# Designing a minibinder for a putative aldolase

The target is a putative 4-hydroxy-4-methyl-2-oxoglutarate aldolase from Pseudomonadota.

Target sequence: MTAAVTPSLFEGLATSLISDCMQRIAGTYGLDARHGDAPLLGTAYTVRVRQGDNLHIHEALRHVQPGDVLVVDGGGSLERALVGEIMMQVARKRGCAGFVIDGAIRDQSAFRRDAFPVYAAGVTHRGPYKNGPGETRCAVSIGGVVVNHGDIVIGDEDGVVFVAPAQAAAVAKAARAKLADETRTLADIAAGKYDDSWIDAALGR

Starting minibinder: GRRRRSARFRGMNRAELAREARELARDTDASVDPLLRRQMRWVLRAARFTDDVDYVRSVAELFEDIRDAVA

All structures and binding changes here are a computational model's predictions, not measurements.

## Around the target's Glu11 and Arg176

What happens when the starting binder takes serine in place of Trp42, tyrosine in place of Ala46, glutamate in place of Thr50 and tryptophan in place of Tyr55?

Predicted binding is far weaker, so the start remains the running best. Originally, Ala46, Thr50 and Tyr55 all meet the target's Arg176, the last two through hydrogen bonds. Larger rings may crowd this spot, but the mutant cannot be placed reliably enough to tell.

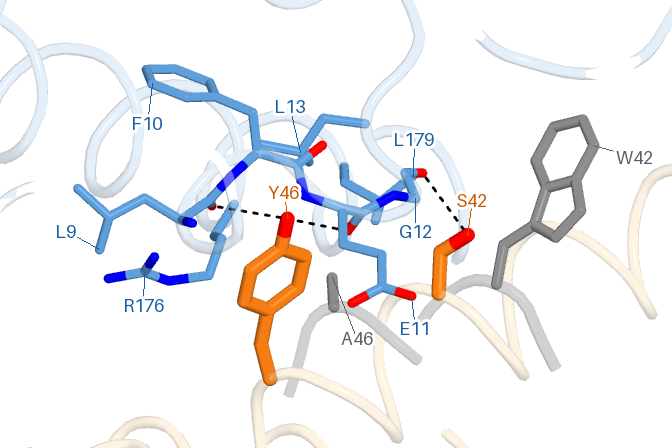
Tyrosine in place of Ala46 and serine in place of Trp42 near the target's Gly12, Arg176 and Leu179, with old side chains gray, new ones orange and target residues blue. The close-ups each come from a single predicted structure, whose polar contacts are dashed; only those that persist from model to model count as bonds in the text.

How does the binder fare with proline in place of Asp33 and isoleucine in place of Arg45?

It is predicted to bind more tightly and becomes the running best. Pro33 rests against the target's Ala190, which aspartate only grazed. Ile45 gives up arginine's salt bridge to the target's Glu11 but lies against both Glu11 and Gly12, and the binder's Leu35 now reaches the target's Leu186. The added nonpolar contact may outweigh the lost charge pair.

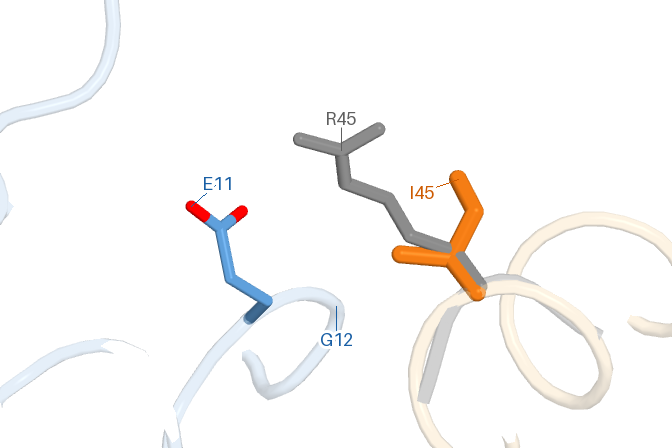
Isoleucine in place of Arg45, beside the target's Glu11 and Gly12.

What comes of histidine in place of Phe49 and glutamate in place of Tyr55?

The pair is expected to help, and both join the running best. Histidine keeps phenylalanine's contacts with the target's Ser8 and Glu11, adds Leu9, and hydrogen-bonds to Glu11 and the Ser8 backbone. Glu55 replaces tyrosine's hydrogen bond to the Arg176 backbone with a salt bridge to its side chain. Nearby, the binder's Asp52 pairs with the target's Lys173. Either mutation could explain the gain, since each gives polar target groups a suitable partner.

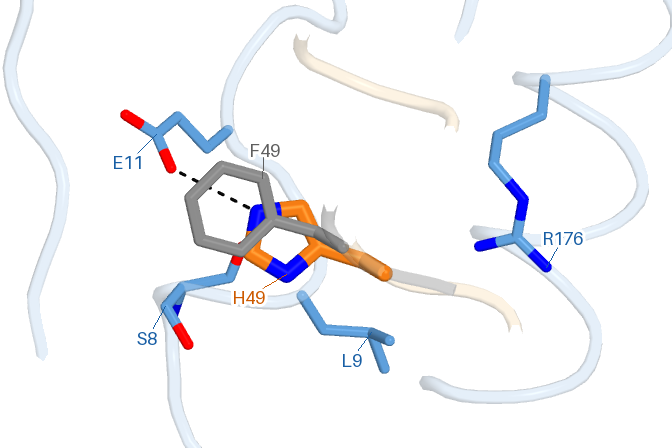
Histidine in place of Phe49, with the target's Ser8, Leu9, Glu11 and Arg176.

## Along the target's helix from Arg176 to Ala187

What follows from alanine in place of Leu36, threonine in place of Ile45, aspartate in place of Glu55 and glutamate in place of Leu62?

This mutant is a much poorer predicted binder, with no trustworthy bound structure, and is set aside. In the running best, Leu36 covers the target's Leu186 and Ala187, while Leu62 lies across Ala180, Thr183 and Arg184. Smaller or charged replacements plausibly weaken that nonpolar contact, though no single mutation can be blamed.

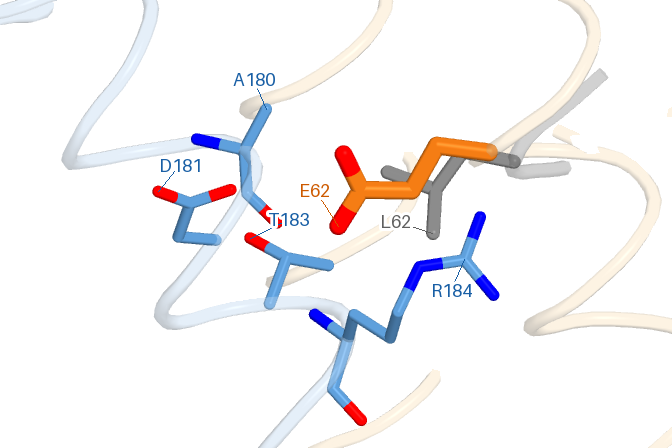
Glutamate in place of Leu62, overlaid on the earlier pose near the target's Ala180, Thr183 and Arg184.

What is the effect of glutamate in place of Thr50 and isoleucine in place of Leu62?

The mutant is predicted to bind worse, and neither mutation is kept. Glu50 forms salt bridges with the target's Lys173 and Arg176, but Glu55 loses its own bridge to Arg176, suggesting that the acids compete. Isoleucine, branched closer to the backbone than leucine, keeps the target's Ala180 and Arg184 but misses Thr183.

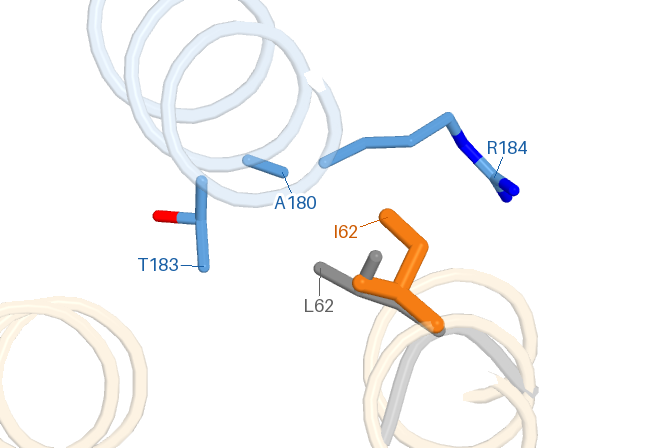
Isoleucine in place of Leu62, facing the target's Ala180, Thr183 and Arg184.

How does the design respond to arginine in place of Ser6, alanine in place of Leu35, arginine in place of Trp42 and leucine in place of Val43?

Predicted binding is stronger, and all four carry forward in the running best. Leu43 keeps valine's contact with the target's Leu179 and trades Thr183 for Ala180, so its longer side chain may fit this nonpolar patch better. That remains an inference, as the other mutations come with it: Arg6 has no stable target contact, and Ala35 and Arg42 only skim the surface. The gain survives the loss of the binder's Gln39 hydrogen bond to Thr183 and Asp52 bridge to Lys173.

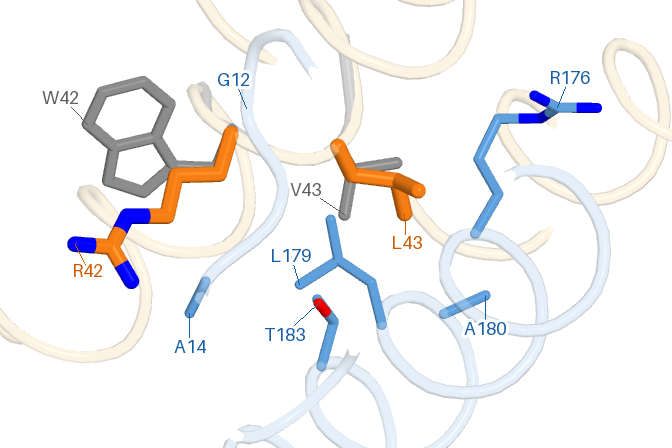
Leucine in place of Val43 and arginine in place of Trp42, near the target's Gly12, Leu179, Ala180 and Thr183.

What about tryptophan in place of Leu43 and phenylalanine in place of Leu62?

These are expected to hurt badly and are dropped. The leucines sit against one target helix, Leu43 at Leu179 and Ala180, and Leu62 at Thr183 and Arg184. Rigid rings may be too bulky here, although the model offers no dependable complex to confirm it.

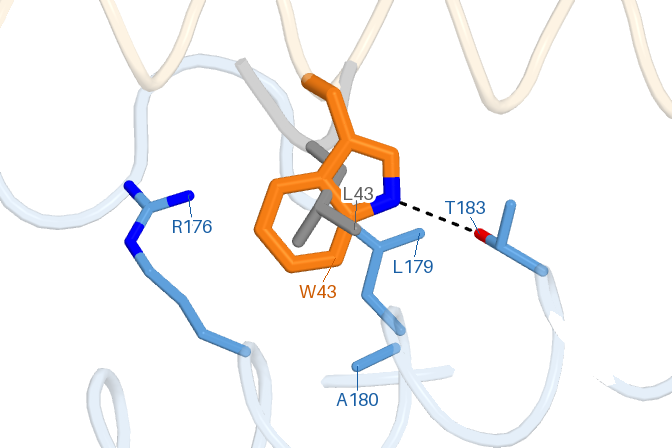
Tryptophan in place of Leu43, with the target's Arg176, Leu179, Ala180 and Thr183.

## The edges of the interface

What do leucine in place of Arg5 and leucine in place of Ala25 do?

Predicted binding is essentially unchanged, and the running best stands. Arg5 lies near the target's similarly charged Arg184, yet removing that charge brings no evident benefit. Neither leucine makes lasting contact with the target.

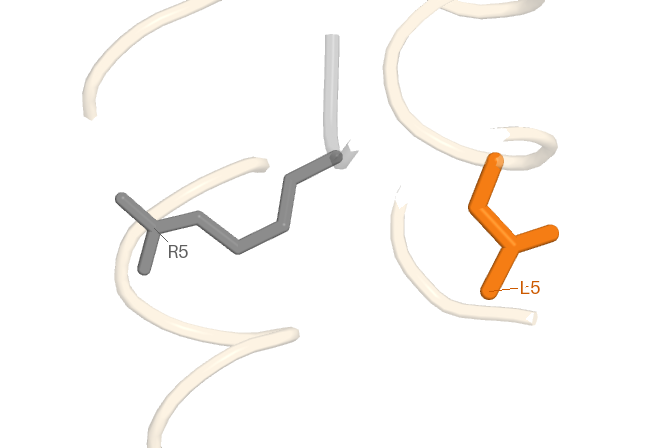
Leucine in place of Arg5, with the old binder overlaid on the new pose and no target residue near enough to draw.

How do tyrosine in place of Arg42 and aspartate in place of Thr50 play out?

The mutant is predicted to bind more weakly and is not retained. Like arginine, Tyr42 only brushes the target's Gly12 and Leu179, and it loses a faint contact with Ala14. Asp50 gains a salt bridge to the target's Arg176, and Asp52 regains its bridge to Lys173. These contacts do not explain the decline.

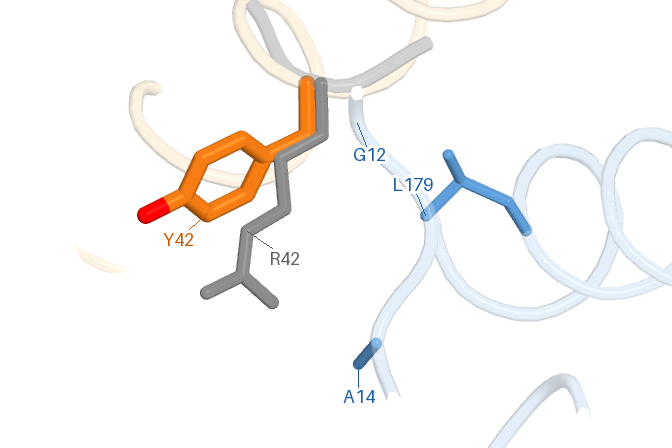
Tyrosine in place of Arg42, near the target's Gly12, Ala14 and Leu179.

Where do lysine in place of Leu36 and asparagine in place of Arg48 leave the design?

It is predicted to bind far worse, so both are discarded. Leucine's snug contact with the target's Leu186 and Ala187 gives way to lysine's glancing touch on Ala187 and Ala190, and Pro33 loses its seat on Ala190. Arg48 had only a marginal contact with the target's Glu11, so a charge on the nonpolar patch seems the likelier cause.

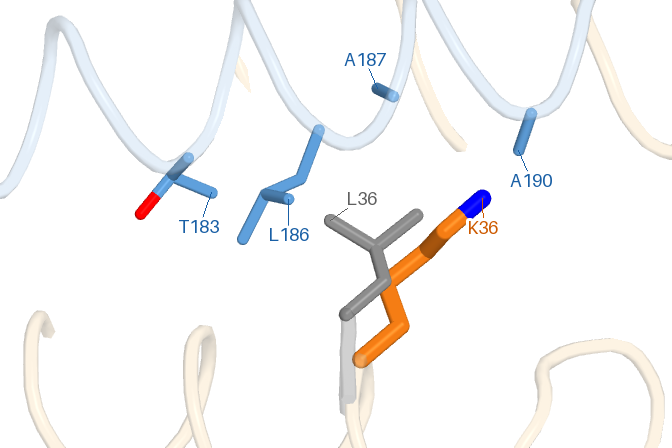
Lysine in place of Leu36, beside the target's Leu186, Ala187 and Ala190.

## Across the faces of binder helices 3 and 4

What results from tryptophan in place of Leu43, tyrosine in place of Thr50, tyrosine in place of Asp65 and serine in place of Ile66?

Predicted binding is much weaker, and the running best holds. Trp43 still meets the target's Leu179 and Ala180, and Tyr50 leans on Arg176, but the binder's Ala46 loses Leu13 and Arg176, perhaps wedged away by the rings. Tyr65 exchanges the salt bridge to the target's Arg184 for surface contact and a hydrogen bond to Asp188. Ser66 scarcely reaches Ala187, which isoleucine covered.

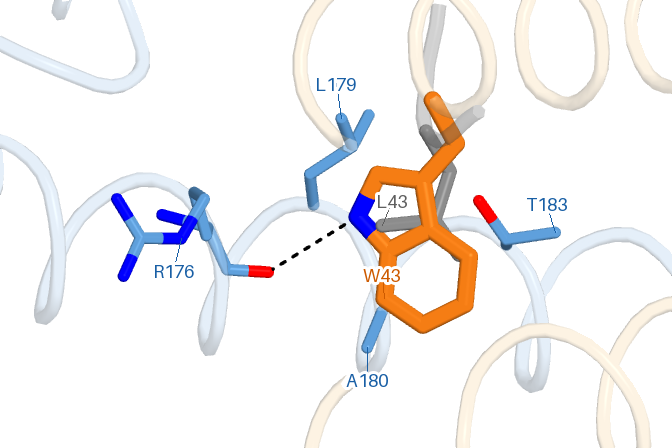
Tryptophan in place of Leu43, against the target's Leu179 and Ala180.

What changes with tyrosine in place of Leu36 and lysine in place of Glu55?

This is a far poorer predicted binder and is left behind. It docks differently, with Tyr36 on the target's Pro133 and Lys55 contacting Val146 and pairing with Asp151. In the original pose, lysine would face the positive Arg176 and tyrosine might overfill leucine's spot, either of which could prompt the move.

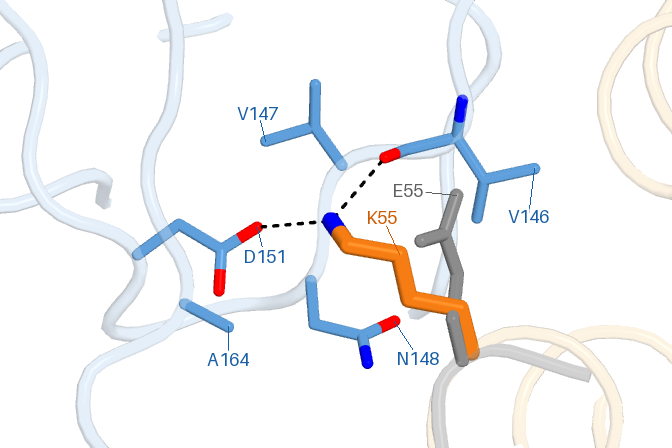
Lysine in place of Glu55 near the target's Val146 and Asp151, with the old binder overlaid on the new pose.

What happens with glutamate in place of Pro33, tyrosine in place of Glu55, asparagine in place of Leu62 and lysine in place of Asp65?

The set is expected to hurt severely and is not adopted. No credible bound arrangement emerges. The mutations remove the acids paired with the target's Arg176 and Arg184, put a positive charge where Asp65 met Arg184, and make two nonpolar contact residues polar. Any of these could contribute.

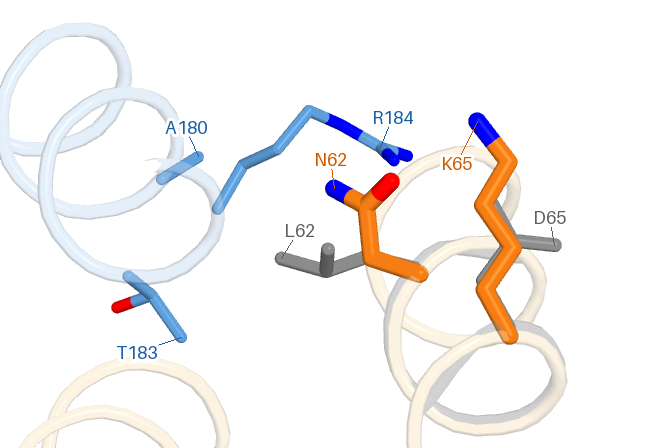
Asparagine in place of Leu62 and lysine in place of Asp65, overlaid on the earlier pose near the target's Ala180, Thr183 and Arg184.

How does the binder do with phenylalanine in place of Leu43 and glutamate in place of Asp65?

It is predicted to bind much more weakly, so the running best stays, and its position on the target is uncertain. Glutamate preserves the charge that paired with the target's Arg184, so suspicion falls on another ring at position 43, beside Leu179 and Ala180. The longer acid could also be a poor fit.

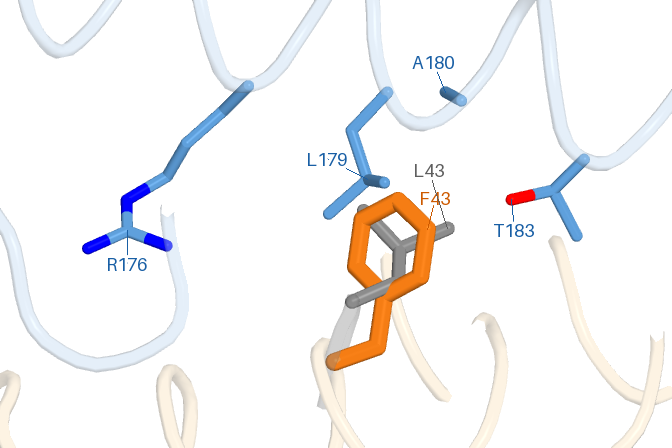
Phenylalanine in place of Leu43, with the target's Arg176, Leu179, Ala180 and Thr183.

What is the outcome of alanine in place of Leu17, glutamate in place of Arg26, lysine in place of Gln39 and valine in place of Ile45?

Predicted binding stays about the same, and the mutations are not taken up. Positions 17 and 26 do not engage the target. Lys39 keeps glutamine's contacts with the target's Thr183 and Leu186 and adds a salt bridge to Glu182, without an evident net gain. Val45 covers Glu11 and Gly12 as isoleucine does.

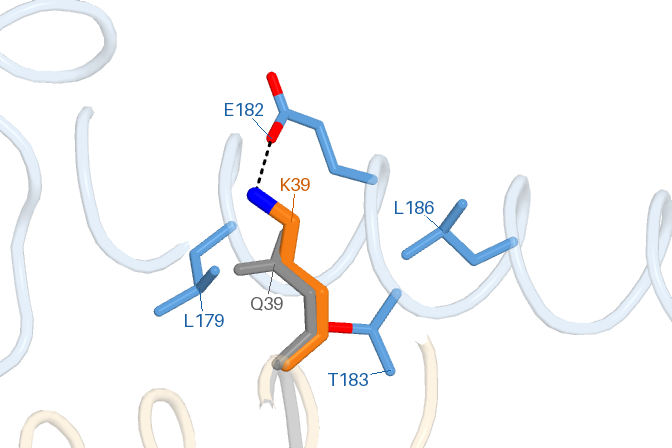
Lysine in place of Gln39, near the target's Glu182, Thr183 and Leu186.

## What the target wants

The best design overall carries the mutations Arg6, Pro33, Ala35, Arg42, Leu43, Ile45, His49 and Glu55. It is predicted to bind far better than the start, with a confidently modelled interface.

Final minibinder: GRRRRRARFRGMNRAELAREARELARDTDASVPPALRRQMRRLLIAARHTDDVDEVRSVAELFEDIRDAVA

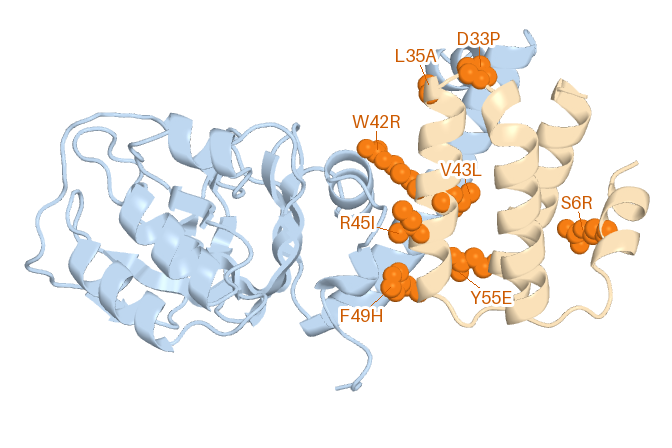
The final complex, with the target pale blue, the binder pale orange and side chains that differ from the start as orange spheres.

Because mutations came in groups, individual preferences are inferred. Along the target's helix from Leu179 to Ala190, the predictions favor nonpolar, nonaromatic binder residues: leucine at 36, 43 and 62, isoleucine at 66 and proline at 33. They favor acids opposite the arginines, with Glu55 at Arg176 and Asp65 at Arg184. At the target's Ser8 to Leu13 stretch, they favor a hydrogen-bonding histidine at 49, isoleucine or valine at 45 and a small alanine at 46.

The predictions argue against rings at 43, replacing Leu36 or Leu62, positive charges facing the arginines, and acidic or bulky substitutes for Thr50. An extra salt bridge is no guarantee of stronger predicted binding.